# A minibinder for Sirex odorant binding protein 9

A helical leucine, flanked by acidic residues, stood out at one end of the site on the target, odorant binding protein 9 from Sirex. Two target phenylalanines continued the nonpolar surface toward an acidic loop. The binder, 87 residues long, faced this site with its third and fourth helices.

Target sequence: MEKLRLVIILTLCFQTILIRAKLPDWVPPDIIELVAEDKKRCMDEHKVDQATIDKADNGDIPNEQNIKCYMHCMMESFSVIDENGEIEEETFVGFLPEQFQTKARQSLSACANKGGADPCDKLYNTMMCFIPLAPELWYVL

Starting binder: MDDVIREVFEEAGSGEDGEALIEVLRNADPDDWLIRLINAHIRLIARYERELAETSDGRRRGRIQRDLARAKQFLRQHGRHAIRRAQ

Structure prediction before any mutation:
């Protein structure tokens, strides 16, 4: 009976941890208010629901135009990507605490020159390269 | 970099907000996330303006101008947010 209780408790805790989506600890929670208007606009423009955004936040990005263009829309709103789908390194790393900036620059450099059919697809291909190199830096609001 | 702020806010007819943002940035924690974001955009605006001065190709100029306009809009919107937060 005690072994079964322990297994059930460990299973429930593990499941809770796995399904919880939250911002990385180094991201201040006030970012939620700051992005709210851009988030609503980009969700409406690209017809993306929160469930799809949560999947992308966990690193499971569907290869679908709507979520790819949502990510581009959000990054463009913060000047971290240009209209051609090229990452603006200075603003991208400027968001990051100093201890992460070298890894972010190296990871972006390693993922440079990814092509794509359009700027949204180009961003997708870049991020699919970037996420394995620096998974602790990935999040999608 | 005060000159970038003054230029952007004077273009918008809100020079008082520009002076308020300069004061906020002077007194702020430079490691605050919003302050880092604003300072990154100030540097980016300065860079885009230099690139425009150096670029003659019409297509490249057009792209830089659109990105510059977006960065200026960010600075106005979130610079005002930083002013409100400090009050």
């Amino acid at each position: 009976m005690e072994k079964l209780r322990l297994v059930i408790i460990l299973t429930l805790c593990f499941q809770t941890i796995l399904i919880r989506a939250k911002l990385p600890d180094w991201v201040p929670p006030d970012i939620i208010e700051l992005v709210a208007e851009d988030k609503k606009r980009c969700m409406d423009e690209h017809k993306v629901d929160q469930a799809t955004i949560d999947k992308a936040d966990n690193g499971d990005i569907p290869n679908e135009q709507n979520i790819k263009c949502y990510m581009h829309c959000m990054m463009e709103s913060f000047s971290v990507i240009d209209e051609n789908g090229e990452i603006e390194e200075e603003t991208f790393v400027g968001f990051l605490p100093e201890q992460f900036q070298t890894k972010a620059r190296q990871s972006l450099s390693a993922c440079a020159n990814k092509g794509g059919a359009d700027p949204c697809d180009k961003l997708y291909n870049t991020m699919m390269c970037f996420i394995p190199l620096a998974p602790e830096l990935w999040y999608v609001l | 970099m005060d000159d970038v702020i003054r230029e952007v806010f004077e273009e918008a007819g809100s020079g008082e907000d520009g002076e308020a943002l300069i004061e906020v940035l002077r007194n702020a924690d430079p490691d605050d996330w919003l302050i880092r974001l604003i300072n990154a955009h100030i540097r980016l605006i300065a860079r885009y303006e230099r690139e425009l001065a150096e670029t003659s190709d019409g297509r490249r100029r057009g792209r830089i101008q659109r990105d510059l306009a977006r960065a200026k809009q960010f600075l106005r919107q979130h610079g005002r947010h930083a002013i409100r937060r400090a009050q």

Every statement about binding here came from a computed assessment of a predicted structure, and nothing was measured. Each candidate carried binder mutations made on the parent sequence, meaning the best design up to that point.

## Helices 3 and 4 against the target

The first candidate was A40I/R63S. Binder A40 had rested on target T91, while R63 had only grazed target E83 and N84. Predicted binding was stronger, and the pair entered the parent sequence. I40 reached target G94 as well as T91, and S63 hydrogen-bonded to target E83 and N84. Fuller packing or a better polar fit to the loop could have been responsible.

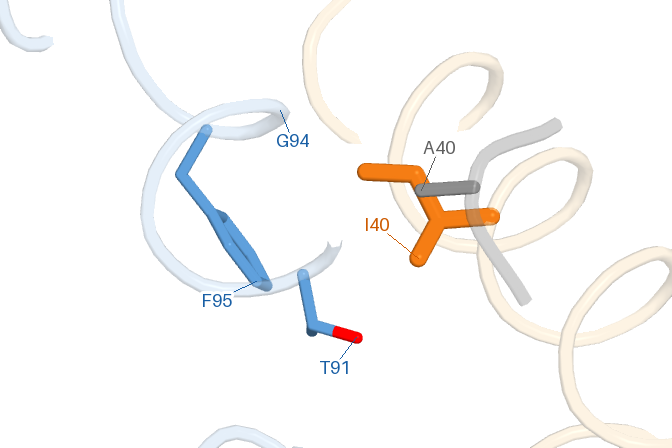
A40I beside target T91, G94 and F95, with the old side chain gray, the new one orange and target residues blue. These views use one predicted model apiece and draw its polar contacts as dashes; some don't hold up in repeat predictions, and the text doesn't count them.

Q77H replaced a helix 4 glutamine that hydrogen-bonded to target E37. Predicted binding hardly moved, so Q77 stayed. Histidine made the same bond, apparently serving as an equivalent polar partner.

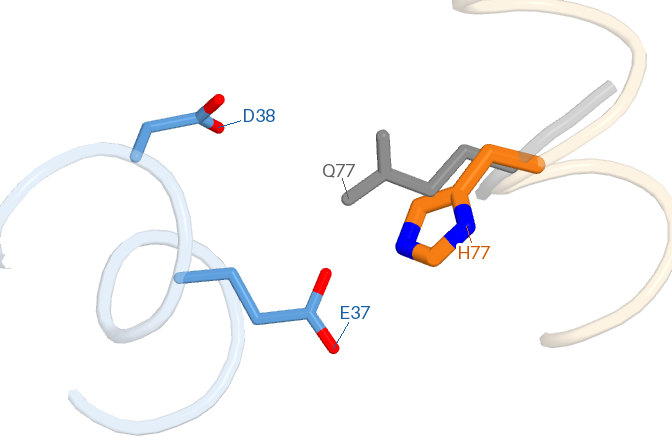
Q77H with target E37 and D38.

## Helix 3 and the binder's outer surface

A12D put a charge on helix 1, where the alanine had no lasting contact with the target. It left predicted binding about the same and was not kept. The aspartate also stayed out of the interface, which probably explained the indifference.

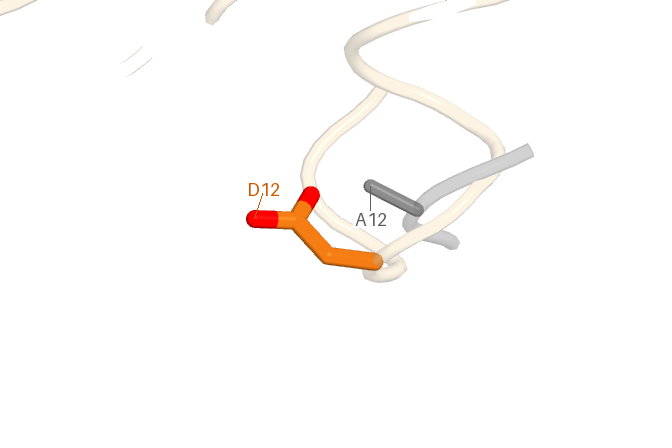
A12D, with no target residue near enough to show.

L34P/H41Q altered helix 3 twice. Binder L34 had leaned on the target's own L34, and binder H41 had lain against target F78 and S79, hydrogen-bonding to the F78 backbone and to S79. Predicted binding became much weaker, and the pair was dropped. The binder could no longer be placed reliably on the target. Proline may have disrupted the helix, or glutamine may have substituted poorly for the ring.

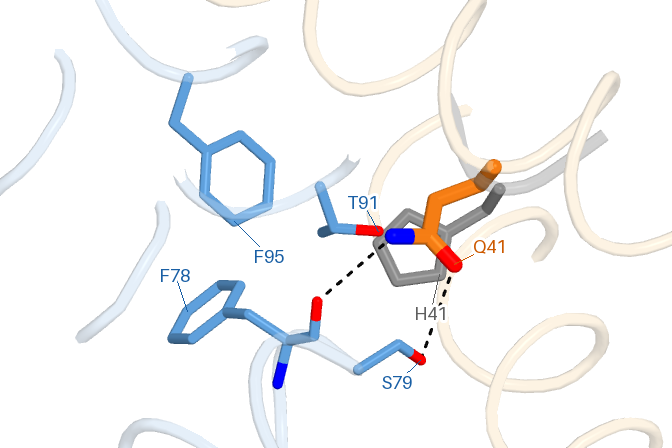
H41Q among target F78, S79, T91 and F95.

E10A/T55S changed a helix 1 residue and a loop residue, neither in regular contact with the target. The candidate was about level with the parent sequence in predicted binding and was set aside. Both new side chains remained uninvolved, although binder W33 picked up a contact with target L34.

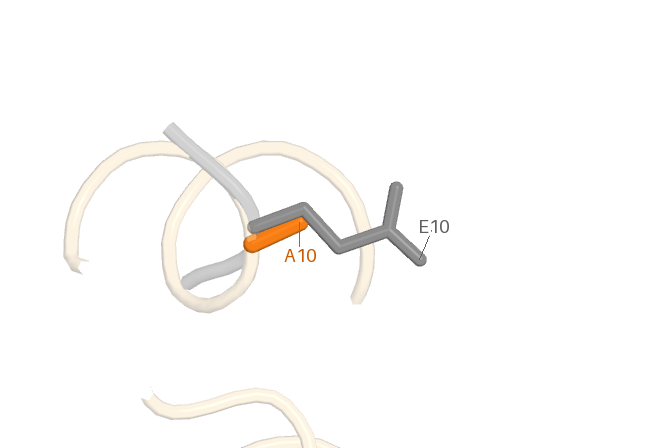
E10A, with no target residue within drawing distance.

## Helix 4, from target L34 to the acidic loop

H78M exchanged a histidine that sat against target L34. Predicted binding was much stronger, and M78 joined the parent sequence. Methionine touched the same leucine, but now binder W33 and F74 did too, and binder Q77 hydrogen-bonded to its backbone. Binder H41 lost its bond to target S79. A flexible, nonpolar side chain probably let the neighboring residues close around the leucine.

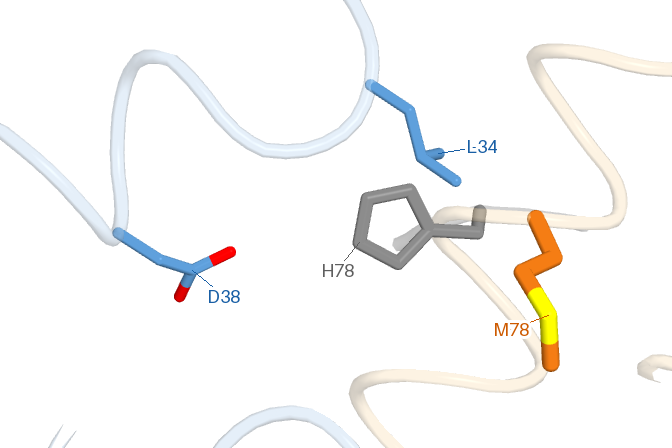
H78M next to target L34 and D38.

In R66H/A71Y, the arginine had formed a salt bridge with target E83 and the alanine had just brushed target S79. The result was weaker predicted binding, and neither mutation was kept. H66 merely lay against target E83, and Y71 against target S79. Binder R70 also lost its bridge to E83, and binder H41 traded the target F78 backbone for S79. Lost charge pairing was a plausible cause, as was crowding by the tyrosine.

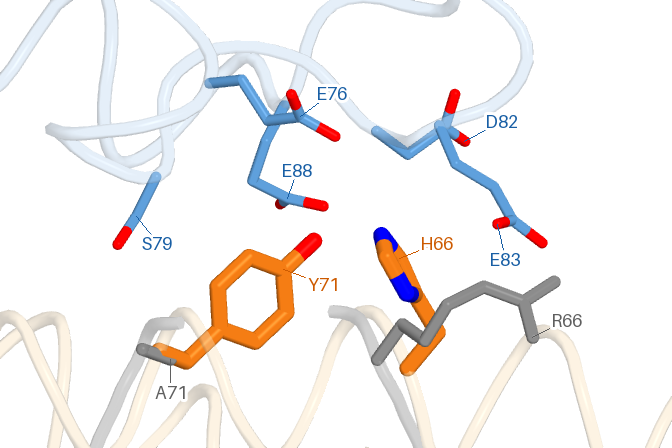
R66H/A71Y with target E76, S79, D82, E83 and E88.

Binder H81, which hydrogen-bonded to target D30 and touched target L34, was changed by H81Q. No clear difference in predicted binding followed, and H81 remained. Glutamine still touched the leucine and bonded to the backbones of both target residues, perhaps offsetting the loss of binder Q77's backbone bond.

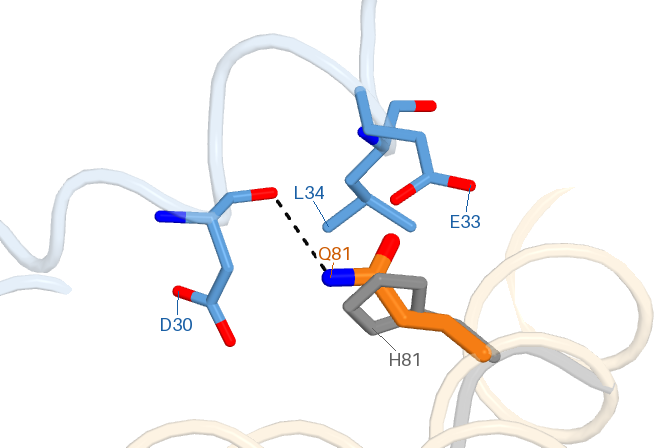
H81Q near target D30, E33 and L34.

M78Y placed an aromatic ring where methionine had met target L34. This made predicted binding much weaker, so M78 was retained. Tyrosine contacted both target L34 and F78, but binder W33 came off that leucine, and binder R36 and D67 lost contacts with target L96 and D82, respectively. The rigid ring may have been too bulky for the rest of the interface to seat properly.

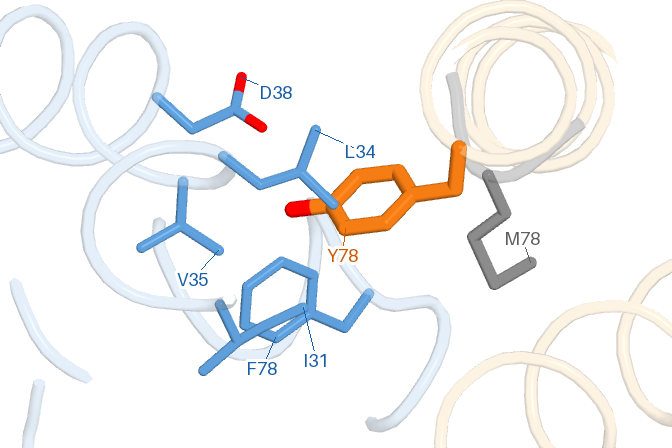
M78Y among target I31, L34, V35, D38 and F78.

## Across both contact helices

L37A/R70K shortened a leucine lying on target G94 and F95 and replaced an arginine that bridged target E76 and E83. Predicted binding was weaker, and the parent sequence stood. A37 kept only target F95, and K70 only target E76. Each had given up a partner, so either could have contributed.

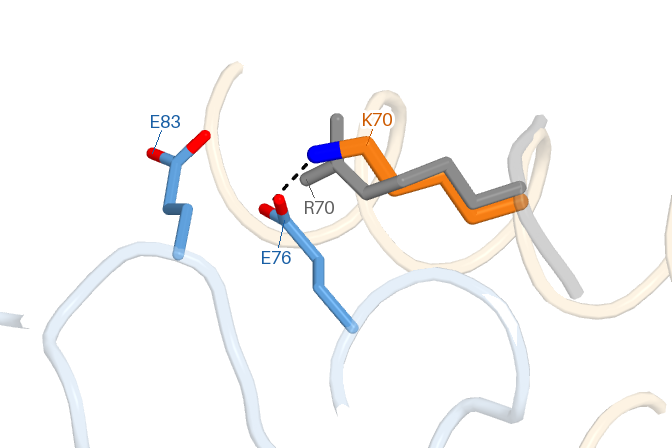
R70K with target E76 and E83.

I40A/M78N changed the binder residues resting on target T91 and L34, respectively. The pair was discarded after giving much weaker predicted binding. A40 still met target T91, but N78 scarcely reached target L34. Binder F74 and Q77 also let go of that leucine, and Q77 lost a bond to target D38. These losses suggested that a short polar residue suited position 78 poorly, though the return to alanine could also have mattered.

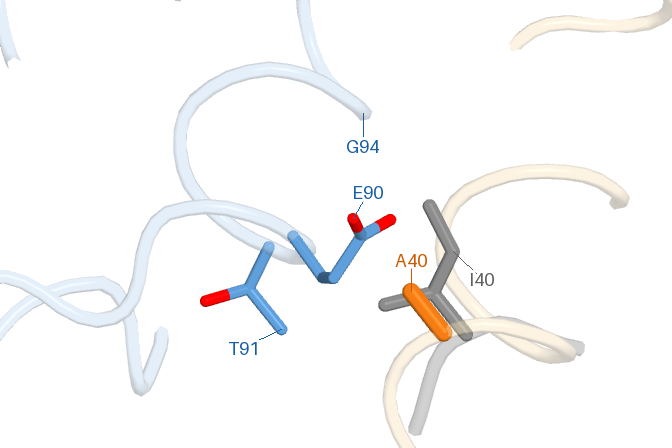
I40A beside target E90, T91 and G94.

R36Y/M78I replaced an arginine that hydrogen-bonded to the backbone of target G94 and L96, along with the methionine on target L34. Predicted binding came out much weaker, and both were rejected. Y36 touched target G94 without those bonds. I78 stayed on target L34, but binder W33 left it. The missing bonds, the branched shape of isoleucine, or both may have been to blame.

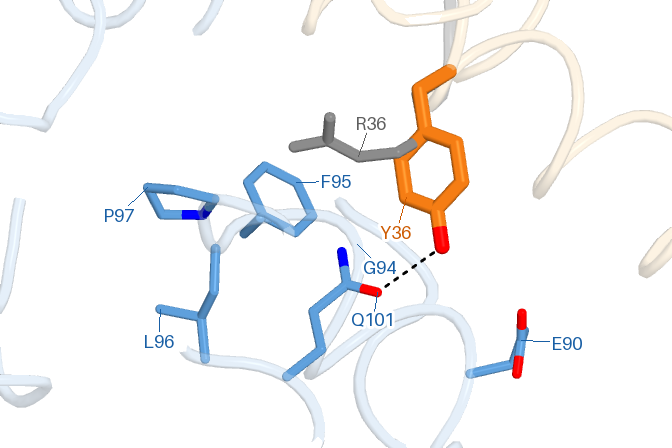
R36Y near target G94, F95, L96 and P97.

S63Q lengthened the serine that hydrogen-bonded to target E83 and N84. With predicted binding essentially unchanged, S63 stayed. Glutamine simply rested against target E83, which implied that the serine's bonds were not essential.

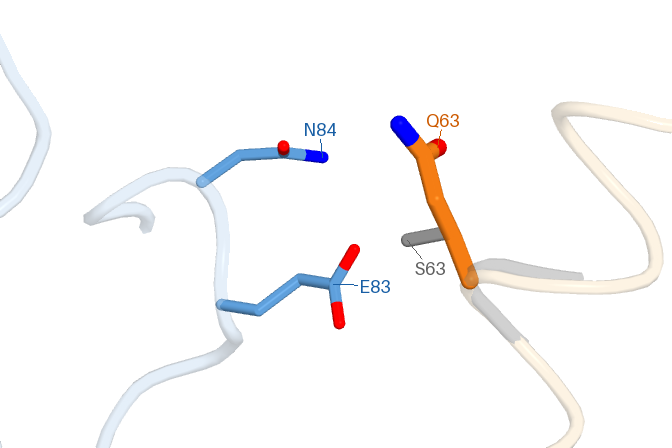
S63Q with target E83 and N84.

H41R swapped out the histidine bonded to the target F78 backbone. Much weaker predicted binding ruled it out. Arginine preserved the bond and added packing against F78, while binder W33 lost target L34. These contacts did not readily explain so large an effect, although a long, charged side chain may have fitted poorly beside the target's phenylalanines.

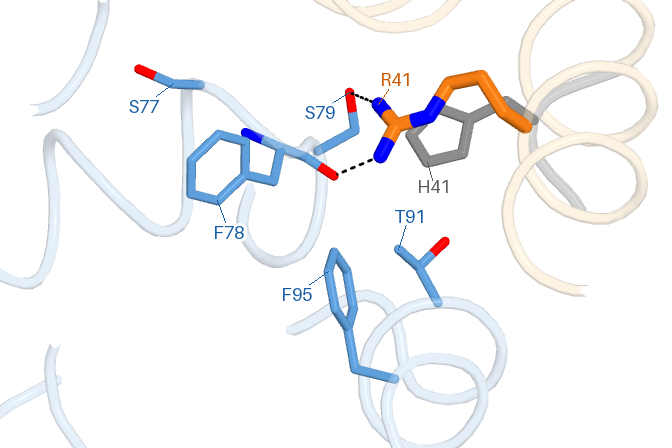
H41R among target S77, F78, S79, T91 and F95.

## The acidic edges around target D30 and E88

H81R introduced a positive charge where histidine had bonded to target D30 and touched target L34. Predicted binding weakened, and the histidine was kept. R81 formed salt bridges with target D30 and E33 and still met the leucine, so the contacts offered no clear cause. Salt bridges exposed to water often repay little of the cost of ordering a long side chain.

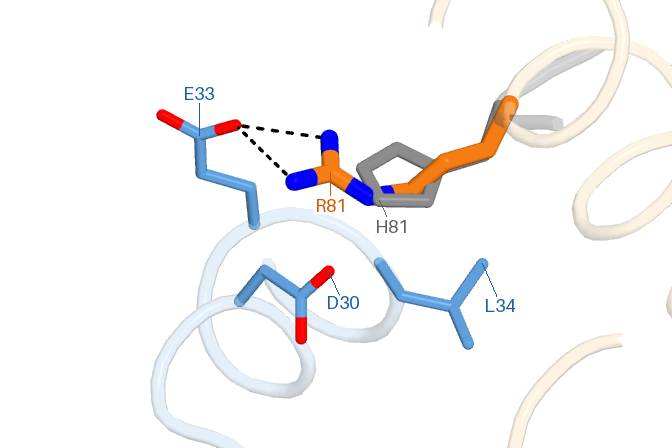
H81R beside target D30, E33 and L34.

L44D replaced a leucine in only glancing contact with target S79, E88 and T91. The candidate had weaker predicted binding and was not carried forward. D44 hydrogen-bonded to target T91, while binder D67 lost its bond to the target E83 backbone. A negative charge near target E88 was probably unfavorable.

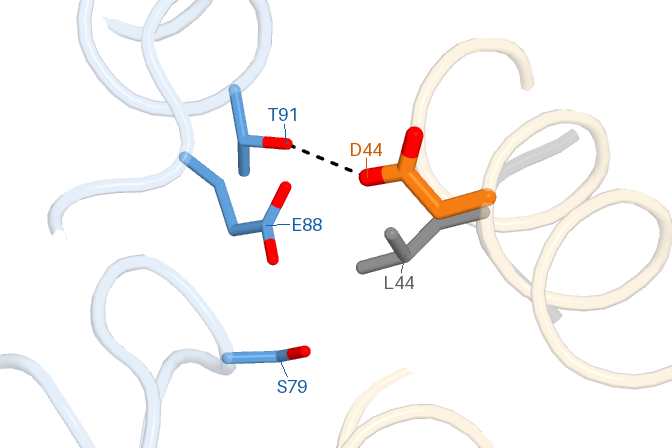
L44D with target S79, E88 and T91.

R47L put leucine in place of an arginine salt-bridged to target E88. Predicted binding was much weaker than for the parent sequence, which kept R47. Leucine found no stable partner on the target, suggesting that this charge pair was an important anchor.

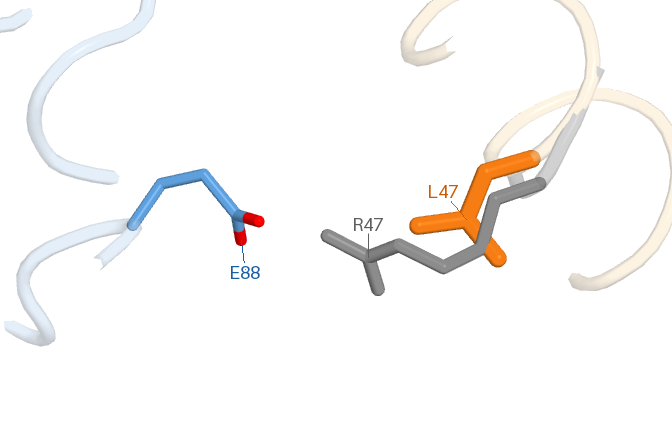
R47L opposite target E88.

R36L/Y48N changed two hydrogen-bonding residues: R36 had reached the backbone of target G94 and L96, and Y48 had reached target E88. Together they gave much weaker predicted binding and were dropped. Neither replacement held a contact with the target. The lost bonds were the likely cause, but their shares could not be separated.

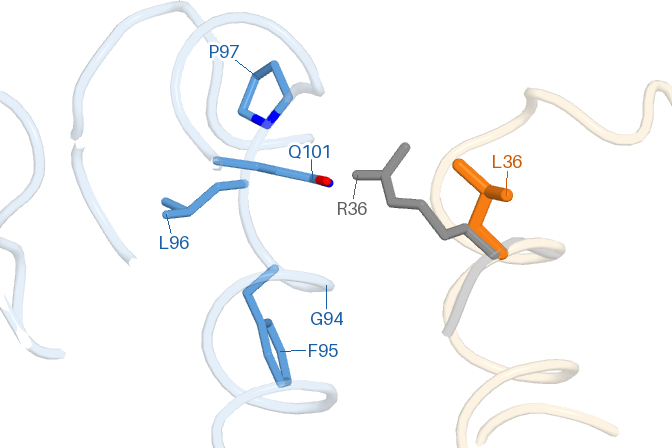
R36L near target G94, F95, L96, P97 and Q101.

## The whole interface

The best design was the starting binder with A40I/R63S/H78M. Its predicted binding was much stronger than at the start, and its interface was modelled with confidence.

Final binder: MDDVIREVFEEAGSGEDGEALIEVLRNADPDDWLIRLINIHIRLIARYERELAETSDGRRRGSIQRDLARAKQFLRQMGRHAIRRAQ

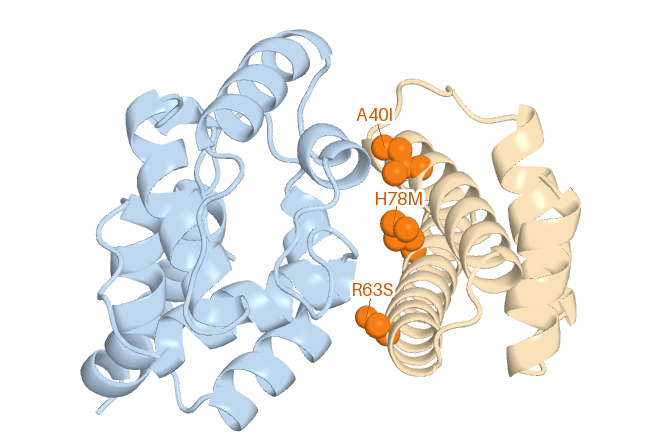
The final complex, with the target pale blue, the binder pale orange and side chains that differ from the start as orange spheres.

The predictions favored a nonpolar cluster around target L34, built from binder W33, F74 and a flexible methionine at 78. Histidine and tyrosine at 78 fared far less well, as did asparagine and isoleucine, though those two appeared only in paired mutations. At binder position 81, histidine or glutamine was preferred to arginine.

Along helix 3, the predictions favored histidine over arginine at 41, against the target F78 backbone, and arginine at 47, facing target E88. Paired mutations gave less direct support to nonpolar bulk at binder L37 and I40, hydrogen-bond donors at R36 and Y48, and arginines at 66 and 70 facing target E83 and E76. Serine and glutamine both suited binder position 63.

The changes to avoid, on these predictions, were an acid at binder position 44, loss of the salt bridge to target E88, and probably a proline within helix 3. Although the site was acidic, added arginines at 41 and 81 weakened predicted binding, even as they made new contacts.